A protein surface that mixes hydrophobic side chains with charges of both signs poses a chemical problem: a binder must cover the oily parts without stripping water from a charge and leaving it unpaired. The site here was such a surface, on a BRO-N domain-containing protein from Campylobacter helveticus, and the binder was a nanobody.

Target sequence, possibly one domain of the protein: MNKELIFQREGQEIRIIKDESGEPLFCLRDICDSLKMENPANIKNAILKEFELPILNICSFDTGYGIKEFTMITEPQLYFILMRSDKPKARDFRQWVIN

Starting nanobody: QVQLQESGGGLVQSGGSLRLSCAASRNISRLKAMGWYRQAPGNQRELVASIIGEDYIYYVDSVKGRFTISRDIAENTVYLQMNSLNPEDTAVYYCKGIERVRGSILDYWGKGTQVTVSS

In silico complex, binder last:
Amino acid sequence: MNKELIFQREGQEIRIIKDESGEPLFCLRDICDSLKMENPANIKNAILKEFELPILNICSFDTGYGIKEFTMITEPQLYFILMRSDKPKARDFRQWVIN
Amino acid sequence: QVQLQESGGGLVQSGGSLRLSCAASRNISRLKAMGWYRQAPGNQRELVASIIGEDYIYYVDSVKGRFTISRDIAENTVYLQMNSLNPEDTAVYYCKGIERVRGSILDYWGKGTQVTVSS
Repeated sequence: MNKELIFQREGQEIRIIKDESGEPLFCLRDICDSLKMENPANIKNAILKEFELPILNICSFDTGYGIKEFTMITEPQLYFILMRSDKPKARDFRQWVIN
Repeated sequence: QVQLQESGGGLVQSGGSLRLSCAASRNISRLKAMGWYRQAPGNQRELVASIIGEDYIYYVDSVKGRFTISRDIAENTVYLQMNSLNPEDTAVYYCKGIERVRGSILDYWGKGTQVTVSS
């Protein structure tokens, strides 16, 4: 059962669902926006290459303008993005609450 | 709060080996990721190797096949085995850890250990 969870940080929402095993999946676009990363496609490609995957998880959400597909990443993939950050002052990423 | 302390740096000849250790003040199994960065003079700090979750390991291309990251949960320590060293590996090496605590992600940095590779 997938249940949408939303985390707000500084006016930004991060869409989170749980997969069938109860593990969180994070909307990649929302994560990149929160971290002020300019090119989600480059991050997506880095994840695909590093984790040797042909595709990433995709979820559909009703946006009020129709159903759109969004790329979702796993928690290990999120940490991969965070470990690639070379900003030494990024110590307090208070970017989500998982209920 | 987790404190990280690196050791094992030093001077080594080109082609030689060193093993860096990063001791944590708390159980490292609570850290969601740990890794090594390095910074040479005049350069930005770069990721070298990381362990994410239980067994996902990443290396930057320049160290693949030469460096091995590992951890020992019983000793609360992460290691970086560095083989076939060359002068371009000369840098201060830093340990980093990531912990998830309720609604926050926190990162921790060690103070660094100098590695110098001479010809």

All structures and binding outcomes were computed predictions, untested by experiment. Numbering runs sequentially along each chain, not by an antibody scheme. Each variant carried substitutions in the nanobody and was compared with the baseline, the best design up to that point.

The first variant combined A33D in CDR1 with K96S in CDR3. The starting design had no reliable binding pose, so neither old residue had known contacts. Predicted affinity decreased. The variant could not be placed reliably either, leaving the result unexplained.

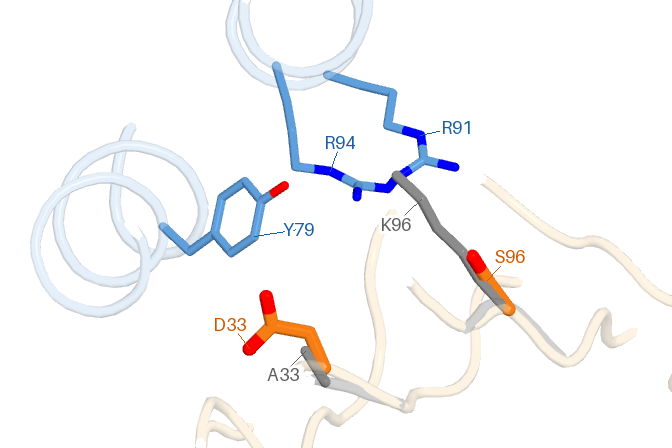
A33D and K96S near target Tyr79, Arg91 and Arg94, with the old binder laid onto the new pose (old side chains gray, new ones orange, target residues blue). Only one of the repeated predictions is pictured each time, with dashes for its possible hydrogen bonds; the discussion ignores those that don't recur across predictions.

A33I was paired with Y56N in CDR2, again at positions without defined partners. This variant was predicted to bind more weakly, and the start remained the baseline. The pose was still too uncertain to suggest why.

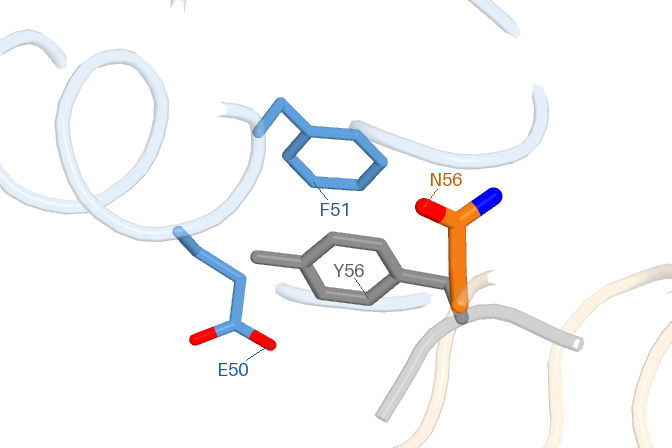
Y56N beside target Glu50 and Phe51.

K96T and G103H changed two CDR3 residues whose contacts were likewise unknown. The variant was predicted to bind more tightly and became the baseline. A defined pose emerged, with Thr96 hydrogen-bonded to target Arg91 and His103 against target Ile98. Removing a positive charge near an arginine may have helped, as may replacing a flexible glycine.

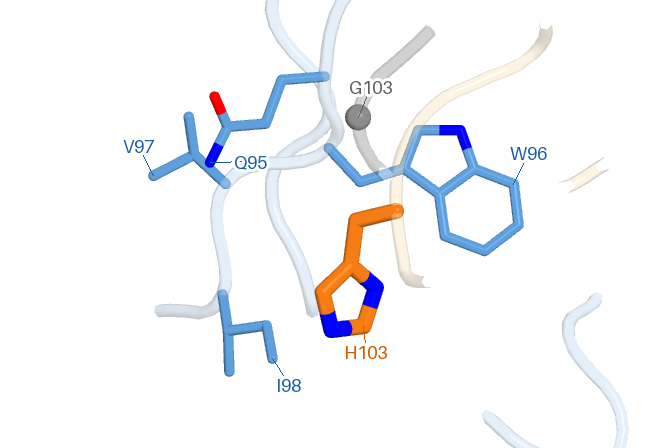
G103H with target Gln95, Trp96, Val97 and Ile98.

G35K replaced a CDR1 glycine that grazed target Met83, while Y56F altered a tyrosine lying against target Glu50, Phe51 and Phe80. Predicted affinity decreased sharply, and the pair was discarded. The pose became uncertain, perhaps because a long, charged lysine could not fit where glycine had been, although the lost hydroxyl may also have mattered.

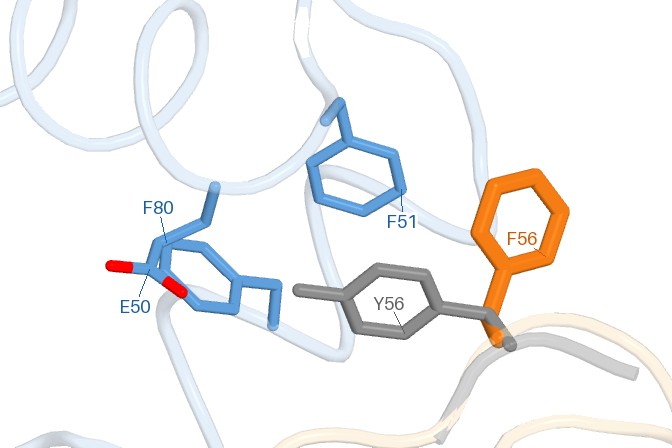
Y56F near target Glu50, Phe51 and Phe80, with the variant laid onto the earlier pose.

G53V and E54K changed two CDR2 residues that had no lasting contact with the target. The variant was superior by the score, and both substitutions were kept. In a shifted pose, Val53 rested on target Glu75 and Pro76, while Lys54 touched Pro76 and formed a salt bridge with target Glu23. Binder Lys32 replaced Arg100 as the partner of target Glu75, and binder Asp107 lost its bridge to target Arg91. Added packing and a charge reversal plausibly suited this acidic patch.

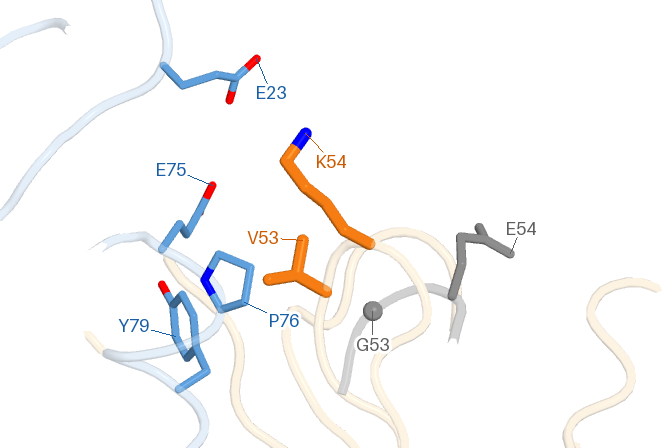
G53V and E54K with target Glu23, Glu75, Pro76 and Tyr79.

V53L enlarged the valine on target Glu75 and Pro76, and L106Y replaced a CDR3 leucine with no regular partner. Predicted affinity decreased, so the baseline stood. Leu53 lay on target Pro76 and Tyr79, and Tyr106 reached target Arg94, but the pose moved and binder Lys32 and Lys54 lost their salt bridges. The new contacts apparently did not repay that loss.

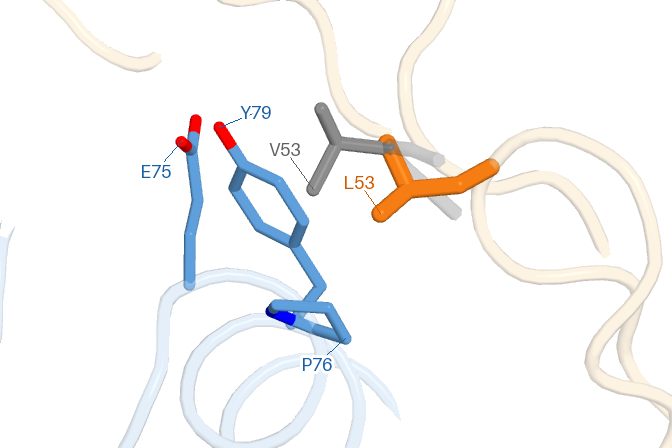
V53L with target Glu75, Pro76 and Tyr79.

Y56F was next combined with I98E in CDR3. Tyr56 had hydrogen-bonded to target Glu50 and packed against it and Phe51, while binder Ile98 touched target Tyr79, Leu82 and Met83. The variant was inferior by the score and was dropped. Both new residues kept those neighbours, but Phe56 could not make the hydrogen bond, and Glu98 put a carboxylate on a hydrophobic patch, probably at a cost in desolvation.

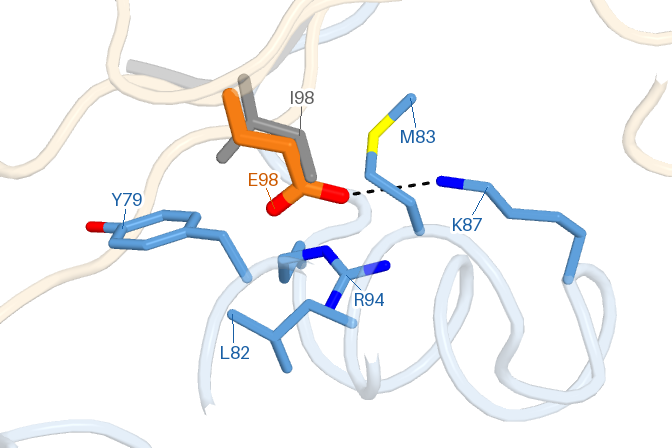
I98E among target Tyr79, Leu82, Met83, Lys87 and Arg94.

I52R replaced a CDR2 isoleucine seated on target Pro76, Tyr79 and Phe80, and L106V shortened the unengaged leucine. The variant was predicted to bind far more weakly and was set aside. No dependable pose remained. A plausible cause was the long, charged arginine facing nonpolar rings.

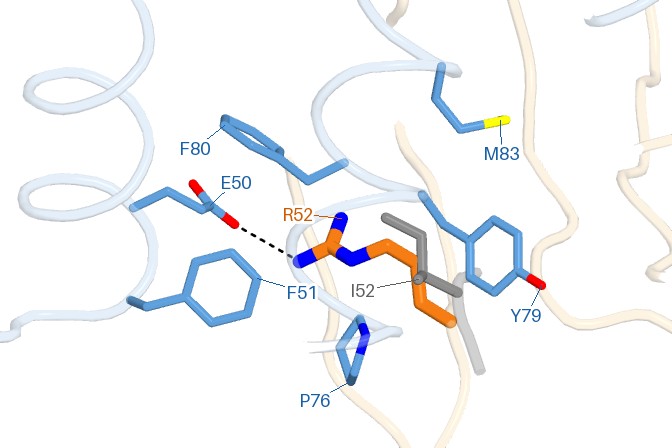
I52R near target Pro76, Tyr79, Phe80 and Met83.

K54V removed the lysine that met target Glu23 and Pro76, and S104L replaced a CDR3 serine lacking a stable contact. Predicted affinity decreased, and neither was retained. Leu104 reached target Asp92, but Val54 found no partner, and binder Lys32 and Val53 let go of target Glu75. A poorer fit to the acidic patch probably outweighed the gain.

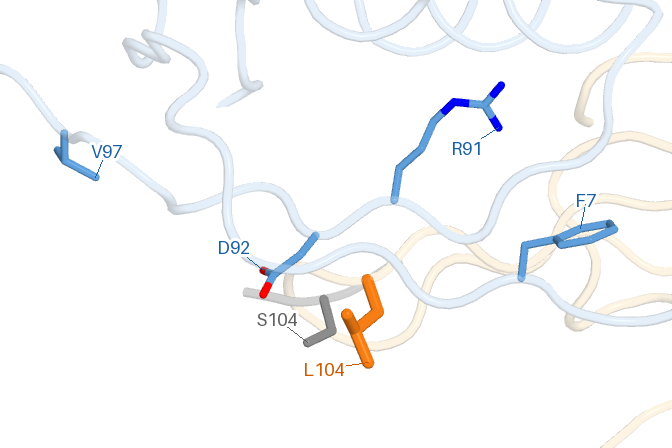
S104L with target Phe7, Arg91, Asp92 and Val97.

I52T changed the isoleucine on target Pro76, Tyr79 and Phe80, while Y58R changed a CDR2 tyrosine on target Glu50 and Phe80. The pair was inferior by the score and was rejected. The pose shifted, Thr52 made no lasting contact, and Arg58, though still on Phe80, sat near target Arg84. Lost hydrophobic packing and charge repulsion could both have contributed.

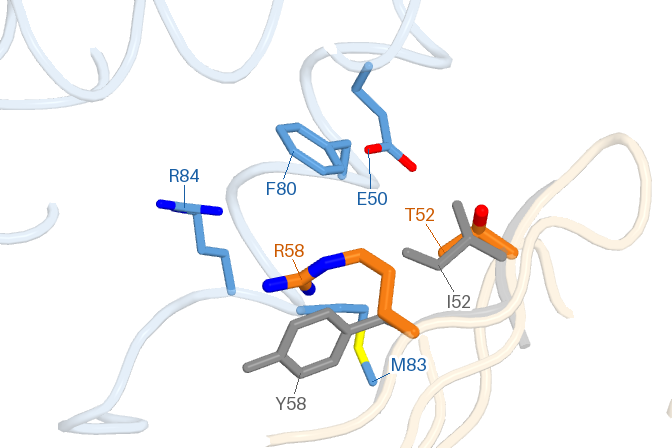
I52T and Y58R with target Glu50, Phe80, Met83 and Arg84, the old binder laid onto the new pose.

Y56F again removed the hydroxyl from the tyrosine bonded to target Glu50, now alongside T96I, at a threonine that only brushed target Met83. The variant was predicted to bind more weakly, leaving the baseline unchanged. Ile96 packed against Met83, and Phe56 against target Glu50, Phe51 and Phe80. However, the hydrogen bond and the salt bridges of binder Lys32 and Lys54 were gone, suggesting that extra packing could not replace these polar contacts.

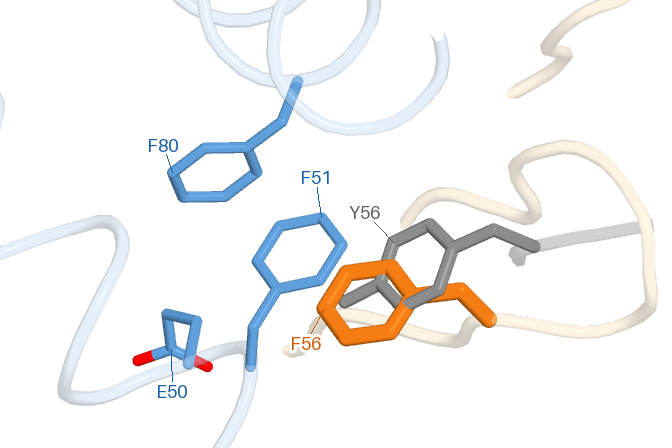
Y56F with target Glu50, Phe51 and Phe80.

R100Y and R102S replaced two CDR3 arginines, the first skimming target Tyr79 and the second without a steady partner. Predicted affinity increased greatly, and both entered the baseline. Tyr100 hydrogen-bonded to the backbone of target Phe93 and packed against Phe93 and Gln95, while Ser102 stayed free. Binder Ile105 and Asp107 engaged target Arg91, the latter by a salt bridge, and binder Tyr56 gained a bond to the target's Glu50 backbone. The tyrosine may have anchored the loop, and shedding positive charge may have eased its approach to a basic stretch of the target.

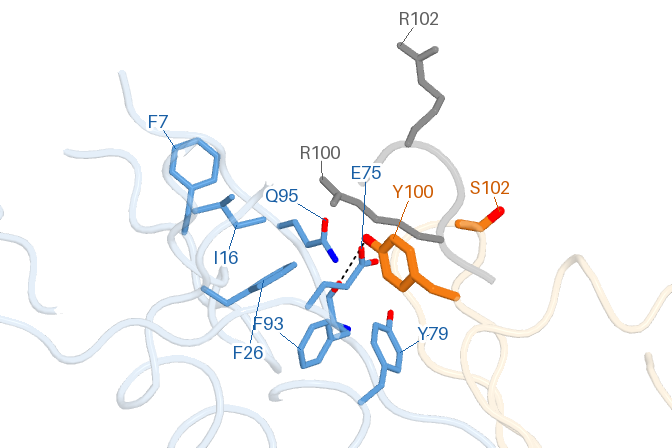
R100Y and R102S with target residues including Glu75, Tyr79, Phe93 and Gln95.

K32M replaced the CDR1 lysine that bridged to target Glu75 and leaned on Tyr79. With it came I105D, at a CDR3 isoleucine that touched target Tyr79, Leu82, Arg91 and Phe93 and shared a backbone hydrogen bond with Arg91. The variant was far inferior by the score and was discarded. It could not be placed with confidence, possibly because it both removed a paired charge and put a new one in largely hydrophobic surroundings.

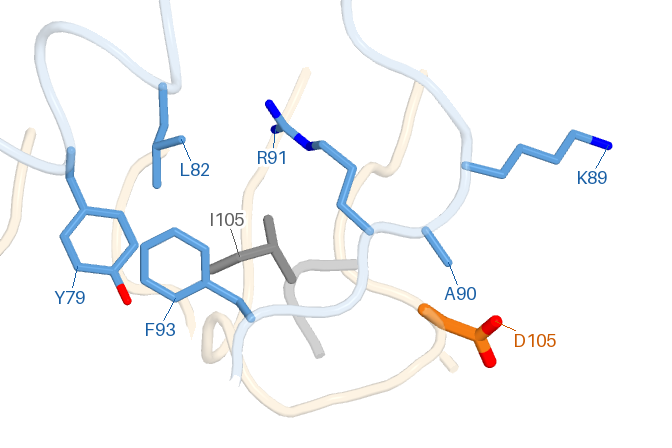
I105D near target Tyr79, Leu82, Arg91 and Phe93, with the variant laid onto the earlier pose.

I105Y changed that same isoleucine, and S104Q lengthened a serine in light contact with target Arg91, Asp92 and Phe93. Predicted affinity decreased steeply, so both were dropped. Gln104 met target Arg94, and Tyr105 packed against target Tyr79 and Phe93, hydrogen-bonding to the former. Binder Tyr100, however, lost its hold on target Phe93 and Gln95, as though the larger ring had displaced it.

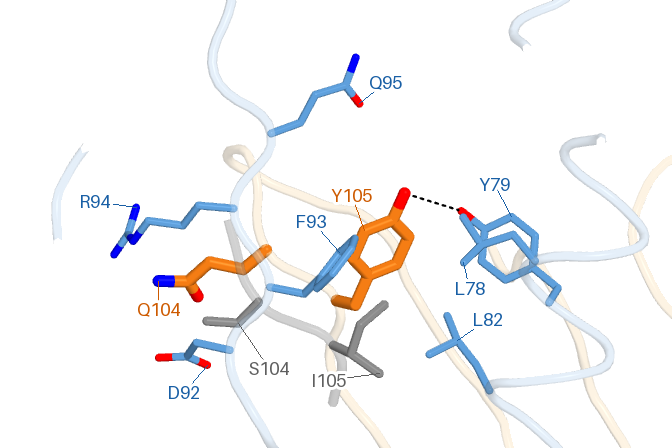
S104Q and I105Y with target Tyr79, Leu82, Phe93, Arg94 and Gln95.

Y58M replaced the tyrosine on target Glu50 and Phe80. Its companion, D107L, replaced a CDR3 aspartate that lay along target Lys87, Pro88 and Lys89, with a backbone bond to Lys89 and a salt bridge to Arg91. The variant was predicted to bind much more weakly and was not kept. Its pose was unresolved. Leucine could not complement that basic loop, a likely penalty, though losing the aromatic ring may have added to it.

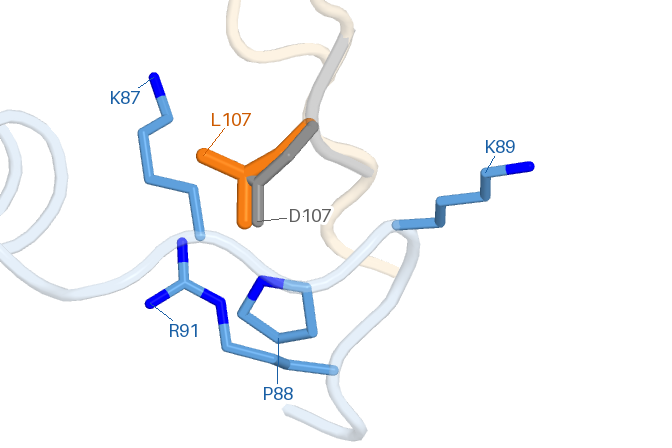
D107L near target Lys87, Pro88, Lys89 and Arg91, with the variant laid onto the earlier pose.

M34I changed a CDR1 methionine that grazed target Met83, and S104T changed the serine that brushed target Arg91, Asp92 and Phe93. The variant was predicted to bind more tightly and became the baseline. Ile34 still hardly touched Met83, while Thr104 settled against target Ala90. The contacts explained little, although these beta-branched residues may have favored an extended backbone.

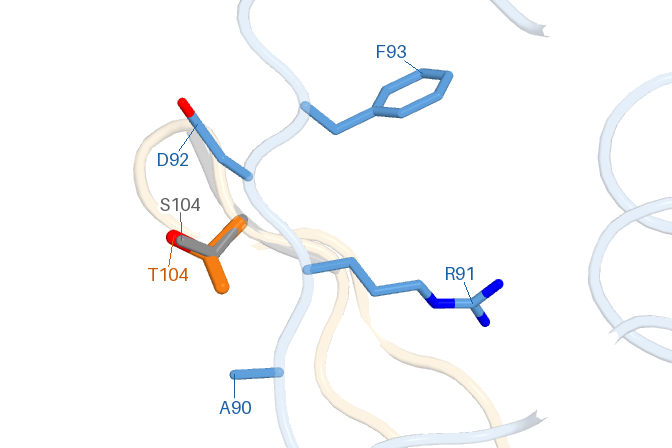
S104T with target Ala90, Arg91, Asp92 and Phe93.

H103G and T104S restored two starting residues. His103 had packed against target Arg94 and shared a backbone hydrogen bond with Phe93, and Thr104 had touched target Ala90. Predicted affinity decreased, and the baseline held. Gly103 and Ser104 only skimmed target Phe93, and contacts elsewhere rearranged. The smaller residues may have left the loop too flexible to stay aligned.

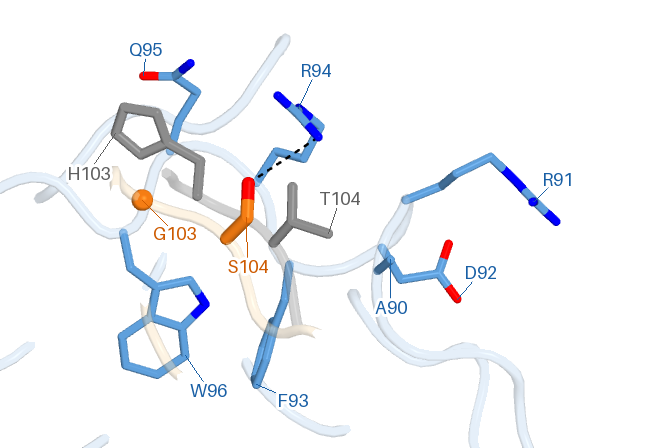
H103G and T104S beside the target stretch from Ala90 to Trp96.

Y58G removed the ring lying on target Glu50 and Phe80, and L106F enlarged a leucine that by then touched target Ala90. The variant was inferior by the score and was set aside. Phe106 kept the same partner, but Gly58 scarcely reached Glu50, and the binder's framework residues Tyr37 and Trp109 each lost a hydrogen bond to the target backbone. Removing the ring probably loosened the fit, though the phenylalanine could have contributed.

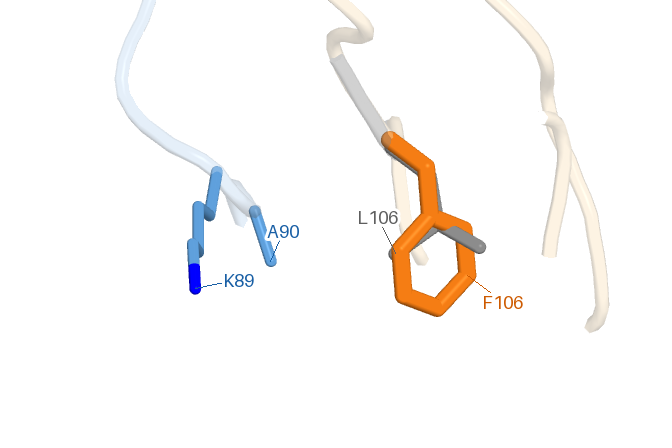
L106F with target Lys89 and Ala90.

The best design overall carried M34I, G53V, E54K, K96T, R100Y, R102S, G103H and S104T. It had a confidently modelled interface and was predicted to bind far more tightly than the start.

Final nanobody: QVQLQESGGGLVQSGGSLRLSCAASRNISRLKAIGWYRQAPGNQRELVASIIVKDYIYYVDSVKGRFTISRDIAENTVYLQMNSLNPEDTAVYYCTGIEYVSHTILDYWGKGTQVTVSS

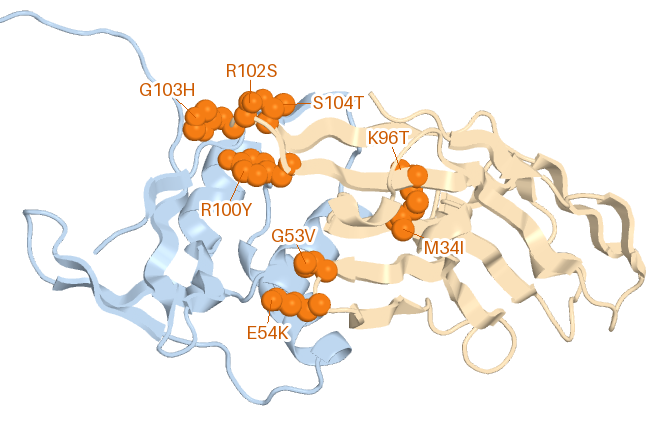
The final complex, with the target pale blue, the binder pale orange and side chains that differ from the start as orange spheres.

Because substitutions came in pairs, preferences at single positions remained inferences. Against the target's helical patch of Pro76, Tyr79, Phe80, Leu82 and Met83, the predictions favored aliphatic side chains: isoleucine at binder positions 52, 98 and 105, and a compact valine at 53. Beside these they favored binder Tyr56 and Tyr58, with the former hydrogen-bonded to target Glu50. Charges fared best when matched locally, with binder Lys32 and Lys54 facing target Glu75 and Glu23, and binder Asp107 facing target Lys87 and Arg91.

Along the target stretch from Lys87 to Gln95, the predictions favored a CDR3 held by backbone hydrogen bonds, with Tyr100, His103 and Thr104 in contact and small neutral residues at 96 and 102. Framework Tyr37, Leu47 and Trp109 completed the binder's interface. The predictions argued against charges at binder positions 35, 52, 58, 98 and 105, larger side chains at 53 and 105, glycine at 58 and 103, and trading a paired charge or hydroxyl for more hydrophobic surface.